# Designing a minibinder for a DUF424 family protein

The target is a DUF424 family protein from Desulfurococcaceae.

Target sequence: MEENGGRKTPAGLEYVSIRFSNDEVVVSVCDEEVLGRVLVDPEKGIRYVVDPLFYKGELKSVEEALEILSTATTGNLVGDRIVKAAVEKGIIHPDAVLVVENVPIAFFAII

Starting minibinder sequence: GKTERVRIELPGGLVYDLNFTFEDTPRGRELVEEIIEAVRKDGKSAKDAMEAIKKVSKKFGAKLKVFLKQDPDPKNPEPVFFIYIPPLSEKPNN

Backbone model:
Amino acid sequence: MEENGGRKTPAGLEYVSIRFSNDEVVVSVCDEEVLGRVLVDPEKGIRYVVDPLFYKGELKSVEEALEILSTATTGNLVGDRIVKAAVEKGIIHPDAVLVVENVPIAFFAII
Amino acid sequence: GKTERVRIELPGGLVYDLNFTFEDTPRGRELVEEIIEAVRKDGKSAKDAMEAIKKVSKKFGAKLKVFLKQDPDPKNPEPVFFIYIPPLSEKPNN
């Protein structure tokens, strides 16, 4: 079924940002549709910004994003599509997922 | 593998929930215990705890996969770590 608003969310793409800092390869991935969102849970005092400065990179398929995440020493993931796929691939531990406004957020590090 | 959960309370109300997955061998147990002590000693924040764990992993020549779930709510600042320790070889000669 086509989404309302035409073609703004084609085929489940992921923004992928790669940064190098010291010995680290920091990969930040978010589902295209969550970029720039401010996720809030007032009861817990949570305010999480899917900041384009950290997340807006090249658009890639989920599979390409997972391959890049597999090379990362630090990974930041936001969105149902990428987090679900990462859990299925064993990149993210399912119990380490924080959910805000039904958007999953995950983090890993290789140390 | 074996899983173990360790809760560490520090002065000032900071609490760490460490969840280890590892092979229950003497060397795996030693690494777990050193991580616990490093977090207790140097874990003044989630960032400092991560650095402390990294120092121990380097000492053992191990690459750990670590997941961090941190609730940003300052009223309940209990960082949760999931620490995956791969199978370890015999101790290196020192």

Every structure and change in binding described here is computed, not measured.

## The binder's third strand and its surroundings

Should the binder mutations Ser57Leu, Val66Trp and Phe67Leu go forward together?

Result: No; they are predicted to undermine binding severely. In the starting design, our first template, Ser57 hydrogen-bonds to the backbone of target Ile111, Val66 pairs backbones with target Ala109, and Phe67 nestles among target Ile92, His93, Ala96 and Phe108. The variant cannot be placed reliably. A lost hydroxyl, an oversized tryptophan or a missing phenyl ring could each be responsible.

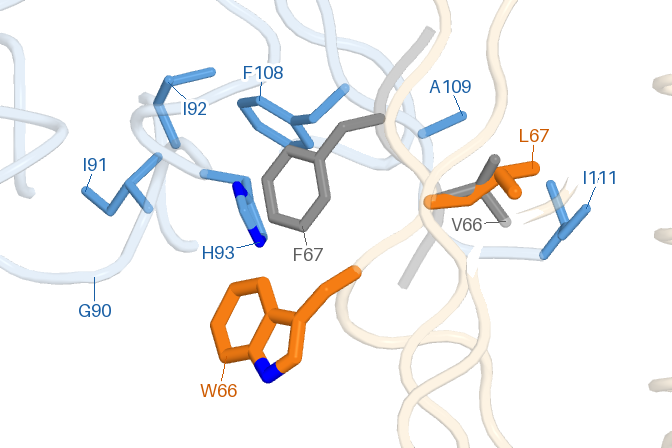
Val66Trp and Phe67Leu are overlaid on the template's pose near target Ile92, His93, Phe108 and Ala109, with old side chains gray, new ones orange and target residues blue. Each close-up shows one of several predicted models, with close polar atoms joined by dashes; a bond that most other predictions lack is treated as absent in the text.

What is your verdict on Asn19Ile with Gly28Gln: a help, a hindrance, or neither?

Result: A hindrance to predicted binding. These positions, in the binder's second strand and first helix, make no lasting contact with the target before or after, so the contacts leave the loss unexplained.

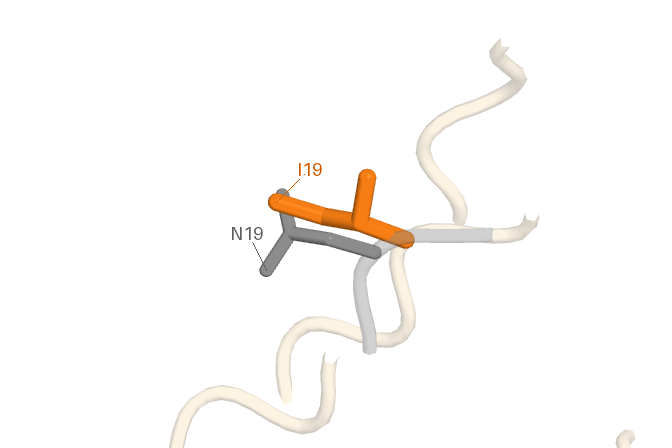
Asn19Ile is shown, with no target residue near enough to draw.

How would you classify the Val66Ile, Asp71Asn and Phe82Gln variant: affinity-enhancing, affinity-reducing, or neutral?

Result: Strongly affinity-reducing in the prediction, with no dependable pose. In the template, Val66 rests against target Ile111, Asp71 grazes target Ile46, and Phe82, on the fourth strand, covers target His93, Asp95 and Ala96. Trading that ring for polar glutamine is the most drastic change, though it is not tested alone.

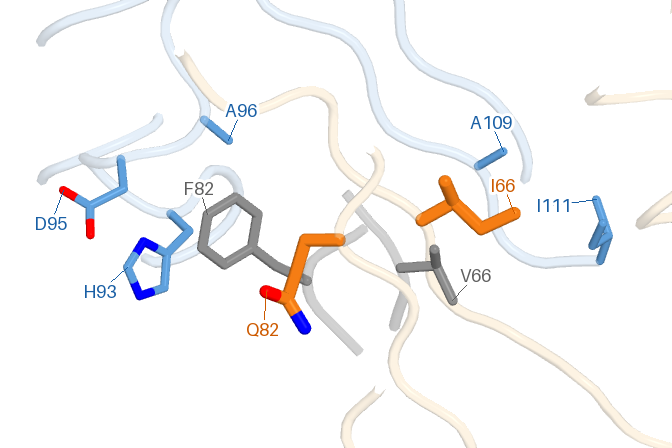
Val66Ile and Phe82Gln appear with target His93, Asp95, Ala96, Ala109 and Ile111.

Should Gly28Ile, Asp71Ile and Tyr84Asp go into the next round?

Result: Yes; they are predicted to boost binding, and this variant becomes the template. On the third strand, Asp71 brushed target Ile46, whereas Ile71 lightly meets target Lys44 and Leu98. A nonpolar side chain may suit the leucine and the lysine's hydrocarbon stem. Binder positions 28 and 84 make no stable contact in either form, but could share the credit.

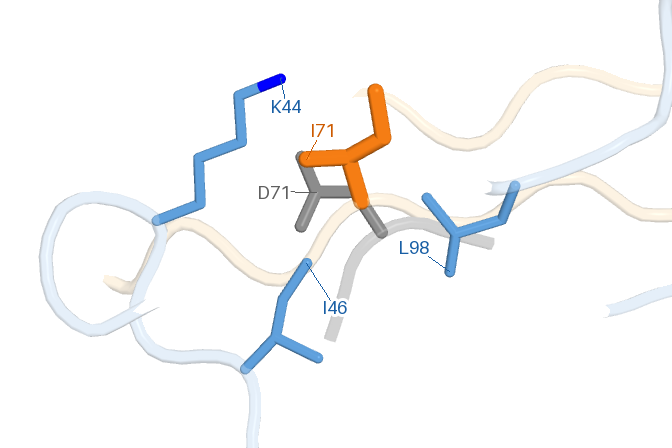
Asp71Ile is shown with target Lys44, Ile46 and Leu98.

Are Leu64Phe and Phe67Val a help, a hindrance, or neither?

Result: A large predicted hindrance, leaving no credible pose. Leu64, in the loop before the third strand, makes a backbone hydrogen bond with target Ile111, which phenylalanine could in principle keep. Valine at 67, however, is probably too short to span target Ile92, His93, Ala96 and Phe108. Either mutation may contribute.

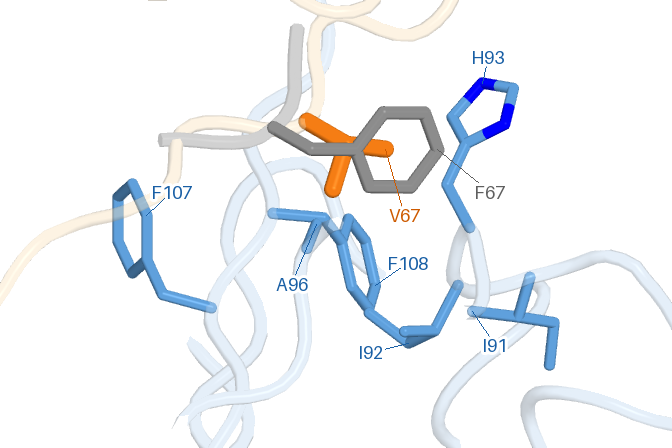
Phe67Val is shown among target Ile92, His93, Ala96 and Phe108.

Is the Lys65Leu, Phe67Tyr and Leu68Met variant affinity-enhancing, affinity-reducing, or neutral?

Result: Affinity-reducing, by a wide computed margin. Leu65 keeps target Phe108 but loses lysine's hydrogen bond to the target Ile91 backbone and its packing against target Ile110. Tyr67 lets go of target Ala96, and Met68 only skims that alanine and target Phe107, where leucine had packed. Binder Pro74 gains contact with target Lys44, apparently too little to offset a loosened third strand.

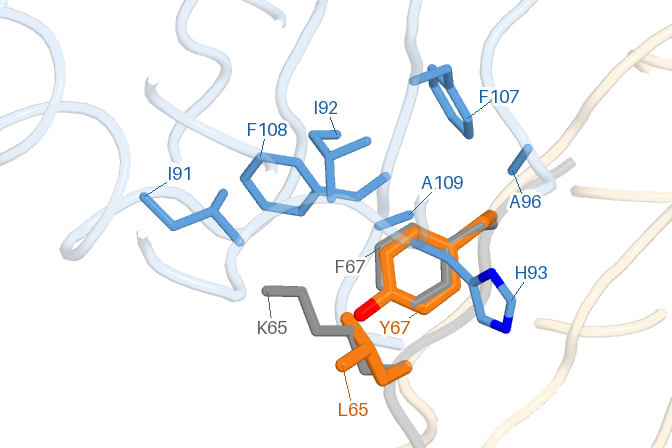
Phe67Tyr and Lys65Leu appear with target Ile91, Ile92, His93, Ala96 and Phe108.

Should we carry forward Ala62Leu, Lys65Trp and Phe82Tyr?

Result: No; modelled binding falls sharply, and the binder's placement becomes uncertain. Loop residue Ala62 only just reaches target Ile111 in the template. All three side chains grow, so crowding is plausible, and tryptophan is unlikely to reproduce the flexible reach of Lys65 to the backbone of target Ile91.

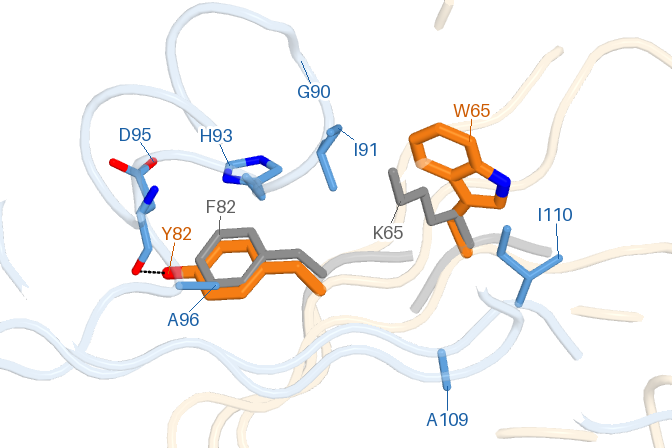
Lys65Trp and Phe82Tyr appear with target Ile91, His93, Asp95, Ala96 and Ile110.

What do you make of Ser57Met, Lys65Asp and Phe67Gln: help, hindrance, or neither?

Result: A major hindrance in the prediction, with no trustworthy pose. Ser57 and Lys65 hydrogen-bond to the target backbone at Ile111 and Ile91, and neither replacement side chain normally donates such a bond. Glutamine also puts a polar group where Phe67 met a largely nonpolar patch. The damage may be cumulative.

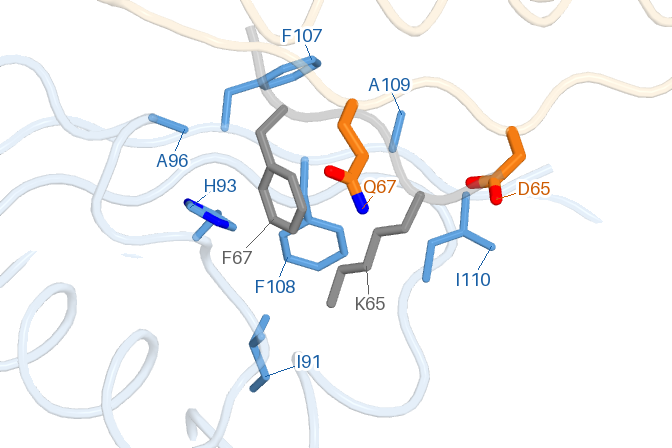
Phe67Gln and Lys65Asp are drawn with target Ile91, His93, Phe108 and Ile110.

Would you class Lys65Glu, Lys69Met and Phe82Ile as enhancing affinity, reducing it, or neutral?

Result: They greatly reduce predicted affinity, and no convincing complex forms. Glutamate reverses the charge of the side chain that bonds to target Ile91, and isoleucine removes the flat ring beside target His93. Methionine might preserve the packing of Lys69 against target Ala96 and Val97, but this variant cannot separate the effects.

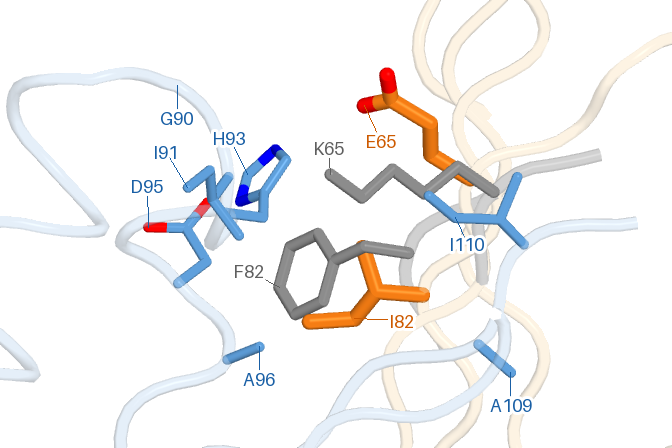
Phe82Ile and Lys65Glu are drawn with target Ile91, His93, Asp95, Ala96 and Ile110.

## The rim of the interface and the binder's helices

Do Gln70Glu and Glu78His belong in the next round?

Result: Yes; binding is expected to improve, and both join the template. Third-strand position 70 brushes target Leu98 before and after, while fourth-strand position 78 has no persistent contact either way. The pair shifts a negative charge along the binder, but the contacts do not account for the gain.

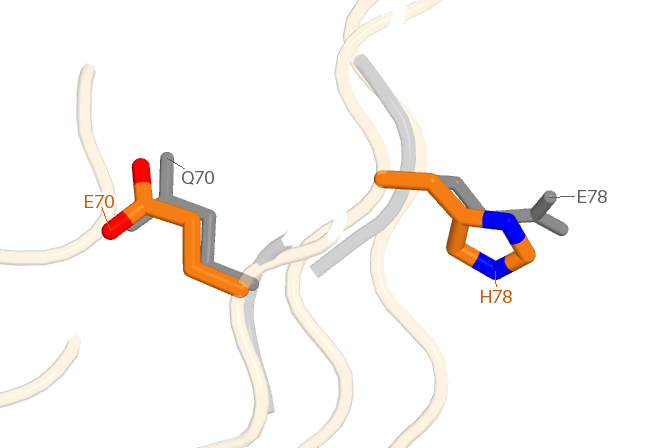
Gln70Glu and Glu78His are shown, with no target residue within drawing range.

Would Met50Thr with Lys54Ile help, hinder, or do neither?

Result: Hinder, and heavily, according to the prediction. Both lie on the binder's second helix. Met50 only grazes target Phe107 and Ile111 in this template, while Lys54 forms a salt bridge with target Glu24 and leans on Ile111. The variant has no reliable pose, perhaps because it gives up both charge and reach.

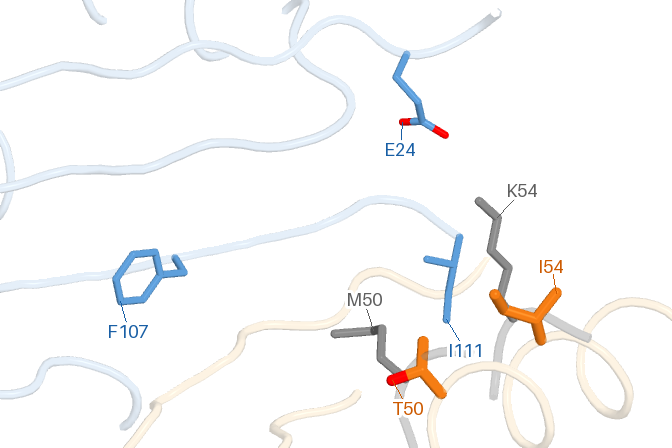
Lys54Ile and Met50Thr appear with target Glu24, Phe107 and Ile111.

Where does the Glu4Lys, Ile36Val and Pro79Ala variant fall: affinity-enhancing, affinity-reducing, or neutral?

Result: Strongly affinity-enhancing, as computed, and it becomes the template. These positions, in the first strand, first helix and fourth strand, hold no steady contact before or after. Yet elsewhere Lys69 gains a hydrogen bond to the backbone of target Asp95, Ile71 settles against target Lys44, and Pro72 against target Gly45. The mutations may act indirectly by adjusting the binder's fold, and none can be singled out.

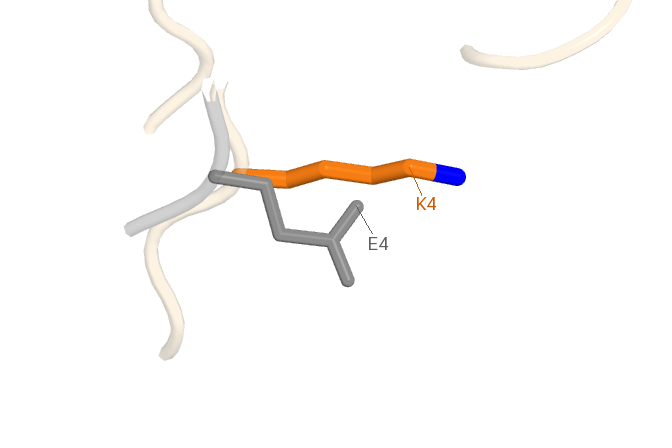
Glu4Lys is shown, with no target residue close enough to appear.

## The binder's loops and the adjoining contact face

Should Leu64Gln, Pro72Ala and Pro74Ala be kept?

Result: No; they are predicted to weaken binding greatly. Gln64 retains the backbone bond with target Ile111, and binder Met50 gains packing there. But where Pro72 pressed on target Gly45 and Ile46, alanine only skims target Lys44 and Gly45. Position 74 loses its light touch on the target, and Ile71 its packing on Lys44. The rigid prolines may hold this loop in shape, though losing Leu64 could also matter.

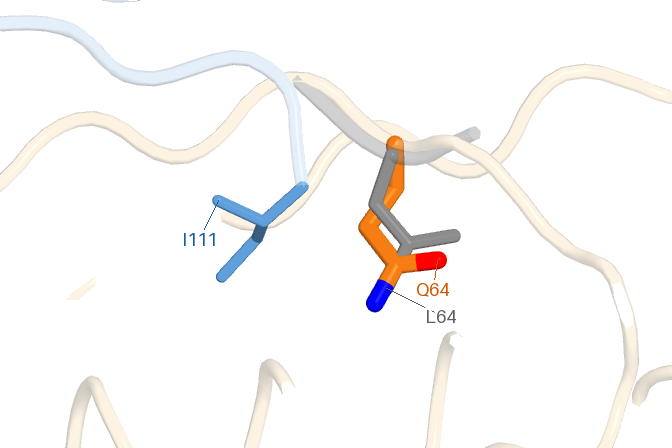
Leu64Gln is shown beside target Ile111.

What is your verdict on Lys54Arg with Lys69Met: help, hindrance, or neither?

Result: Neither, really; predicted binding is about the same, and the template stays. Arg54 still rests on target Ile111 but loses the salt bridge to target Glu24. Met69 gives up the bond to target Asp95, keeps target Ala96 and Leu98, and adds target Val97. Either those polar contacts matter little or the extra packing compensates.

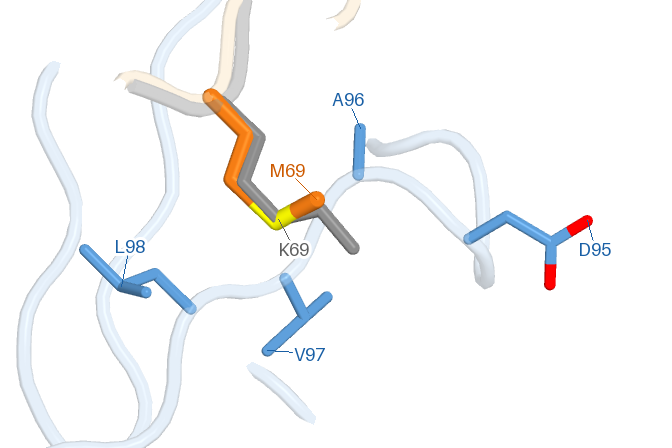
Lys69Met appears with target Asp95, Ala96, Val97 and Leu98.

Is Lys54Arg paired with Phe82Asp affinity-enhancing, affinity-reducing, or neutral?

Result: Sharply affinity-reducing in the model. Arg54 behaves as before, Asp82 scarcely reaches target His93, Asp95 and Ala96, and binder Pro72 loses its packing on target Gly45. Since arginine was tolerated in the previous pairing, suspicion falls on Phe82Asp, which removes a broad ring and sets a negative charge near the target's Asp95.

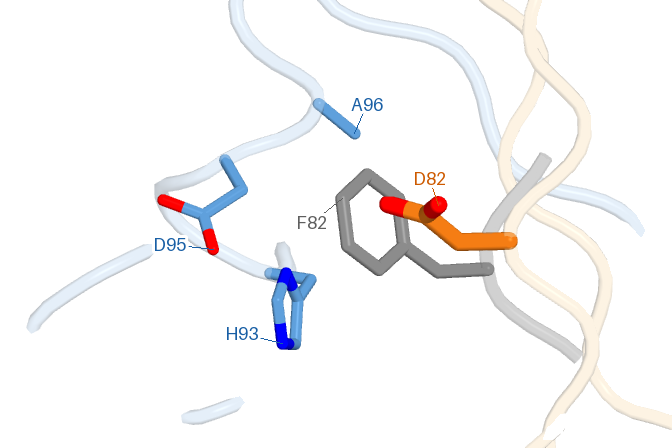
Phe82Asp is drawn with target His93, Asp95 and Ala96.

Should Ile53Trp, Lys65Tyr and Phe82Thr advance?

Result: No; expected binding drops steeply, with no secure pose. In the template, second-helix Ile53 sits against target Ile111, and Lys65 lies along target Phe108 and Ile110. Bulky rings may not fit at either site, while threonine probably covers too little of the patch beneath Phe82.

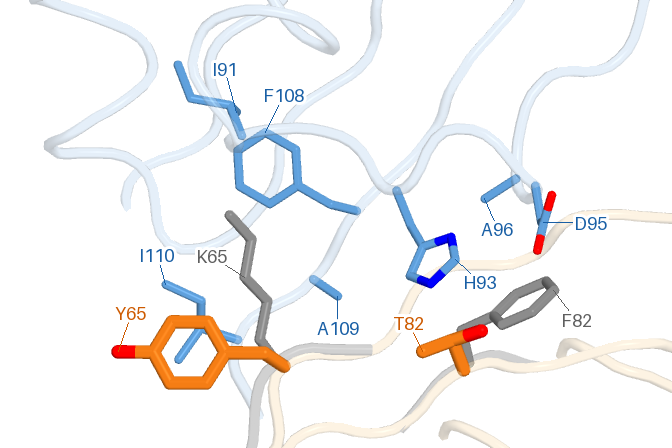
Lys65Tyr and Phe82Thr appear with target Ile91, His93, Asp95, Phe108 and Ile110.

Do Lys69Phe, Pro72Asp and Asp73Ser amount to a help, a hindrance, or neither?

Result: A severe hindrance to modelled binding. Phe69 keeps target Ala96 but loses target Leu98 and the bond to target Asp95. Asp72 only brushes target Lys44 and Gly45, and Ser73 loses the backbone hydrogen bond and close packing that Asp73 made with that lysine. Binder Met50 again gains target Ile111, seemingly without making up for the looser strand and loop.

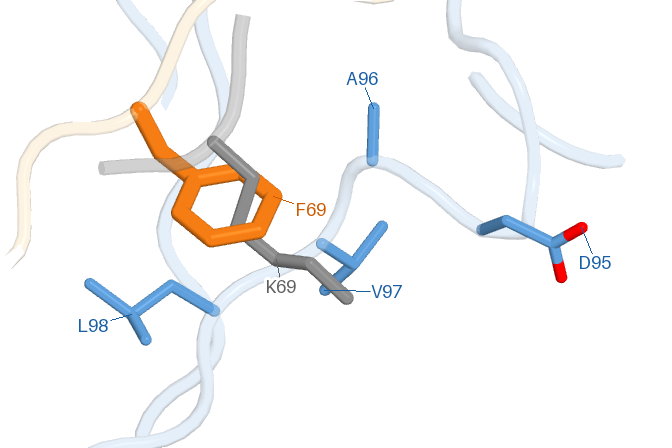
Lys69Phe is shown with target Asp95, Ala96, Val97 and Leu98.

How would you classify Ser57Ile, Val66Ser and Pro74Tyr: affinity-enhancing, affinity-reducing, or neutral?

Result: Heavily affinity-reducing, by prediction, with the pose left unresolved. Isoleucine lacks the hydroxyl that bonds to target Ile111, serine offers that residue less packing than Val66 and favors strands less, and tyrosine replaces a proline that skims target Glu43, Lys44 and Gly45. Any of these could contribute.

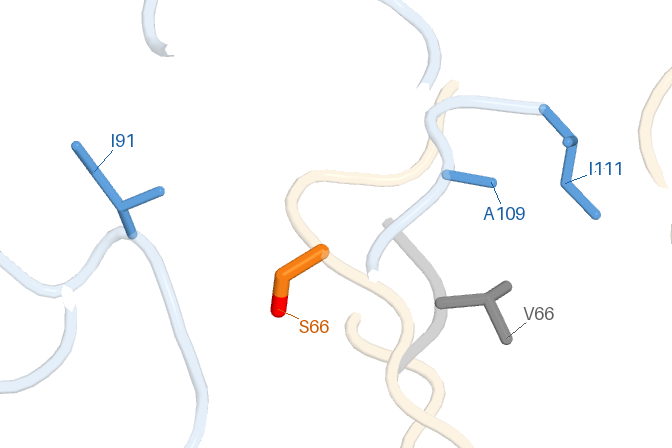
Val66Ser is overlaid on the template's pose near target Ile91, Ala109 and Ile111.

## The whole interface

The best design carries Glu4Lys, Gly28Ile, Ile36Val, Gln70Glu, Asp71Ile, Glu78His, Pro79Ala and Tyr84Asp. It is predicted to bind far better than the start, with a confidently modelled interface.

Final sequence: GKTKRVRIELPGGLVYDLNFTFEDTPRIRELVEEIVEAVRKDGKSAKDAMEAIKKVSKKFGAKLKVFLKEIPDPKNPHAVFFIDIPPLSEKPNN

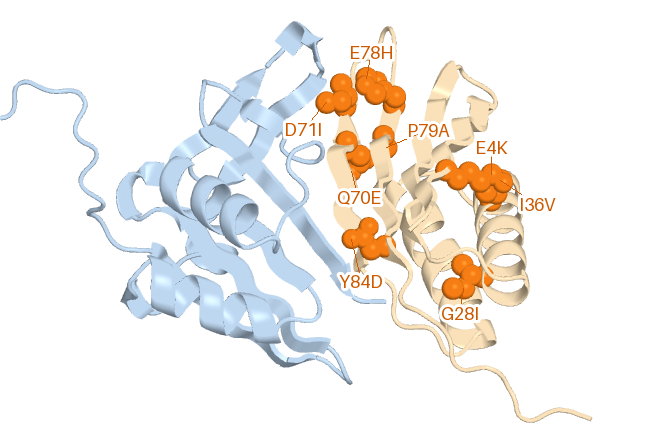
The final complex shows the target in pale blue, the binder in pale orange, and side chains that differ from the start as orange spheres.

So what does this target want? The predictions favor a binder whose backbone pairs with target Ala109 and Ile111 through Val66 and Leu64. Around that Ile111, they favor aliphatic Ile53, the small hydroxyl of Ser57, and a long positive side chain at 54. Lys65 reaches the backbone of target Ile91, Leu68 meets target Phe107, and phenylalanines at 67 and 82 cover the patch around target His93 and Ala96.

Further along, they favor a long, flexible lysine or methionine at binder position 69, nonpolar Ile71, and a Pro72, Asp73, Pro74 loop against target Lys44 to Ile46.

They disfavor replacing Ser57, Lys65, Val66, either interface phenylalanine or those loop prolines, although every such mutation was tested alongside others. The predicted gains all come from variants that leave this core intact and change the rim or positions away from the target.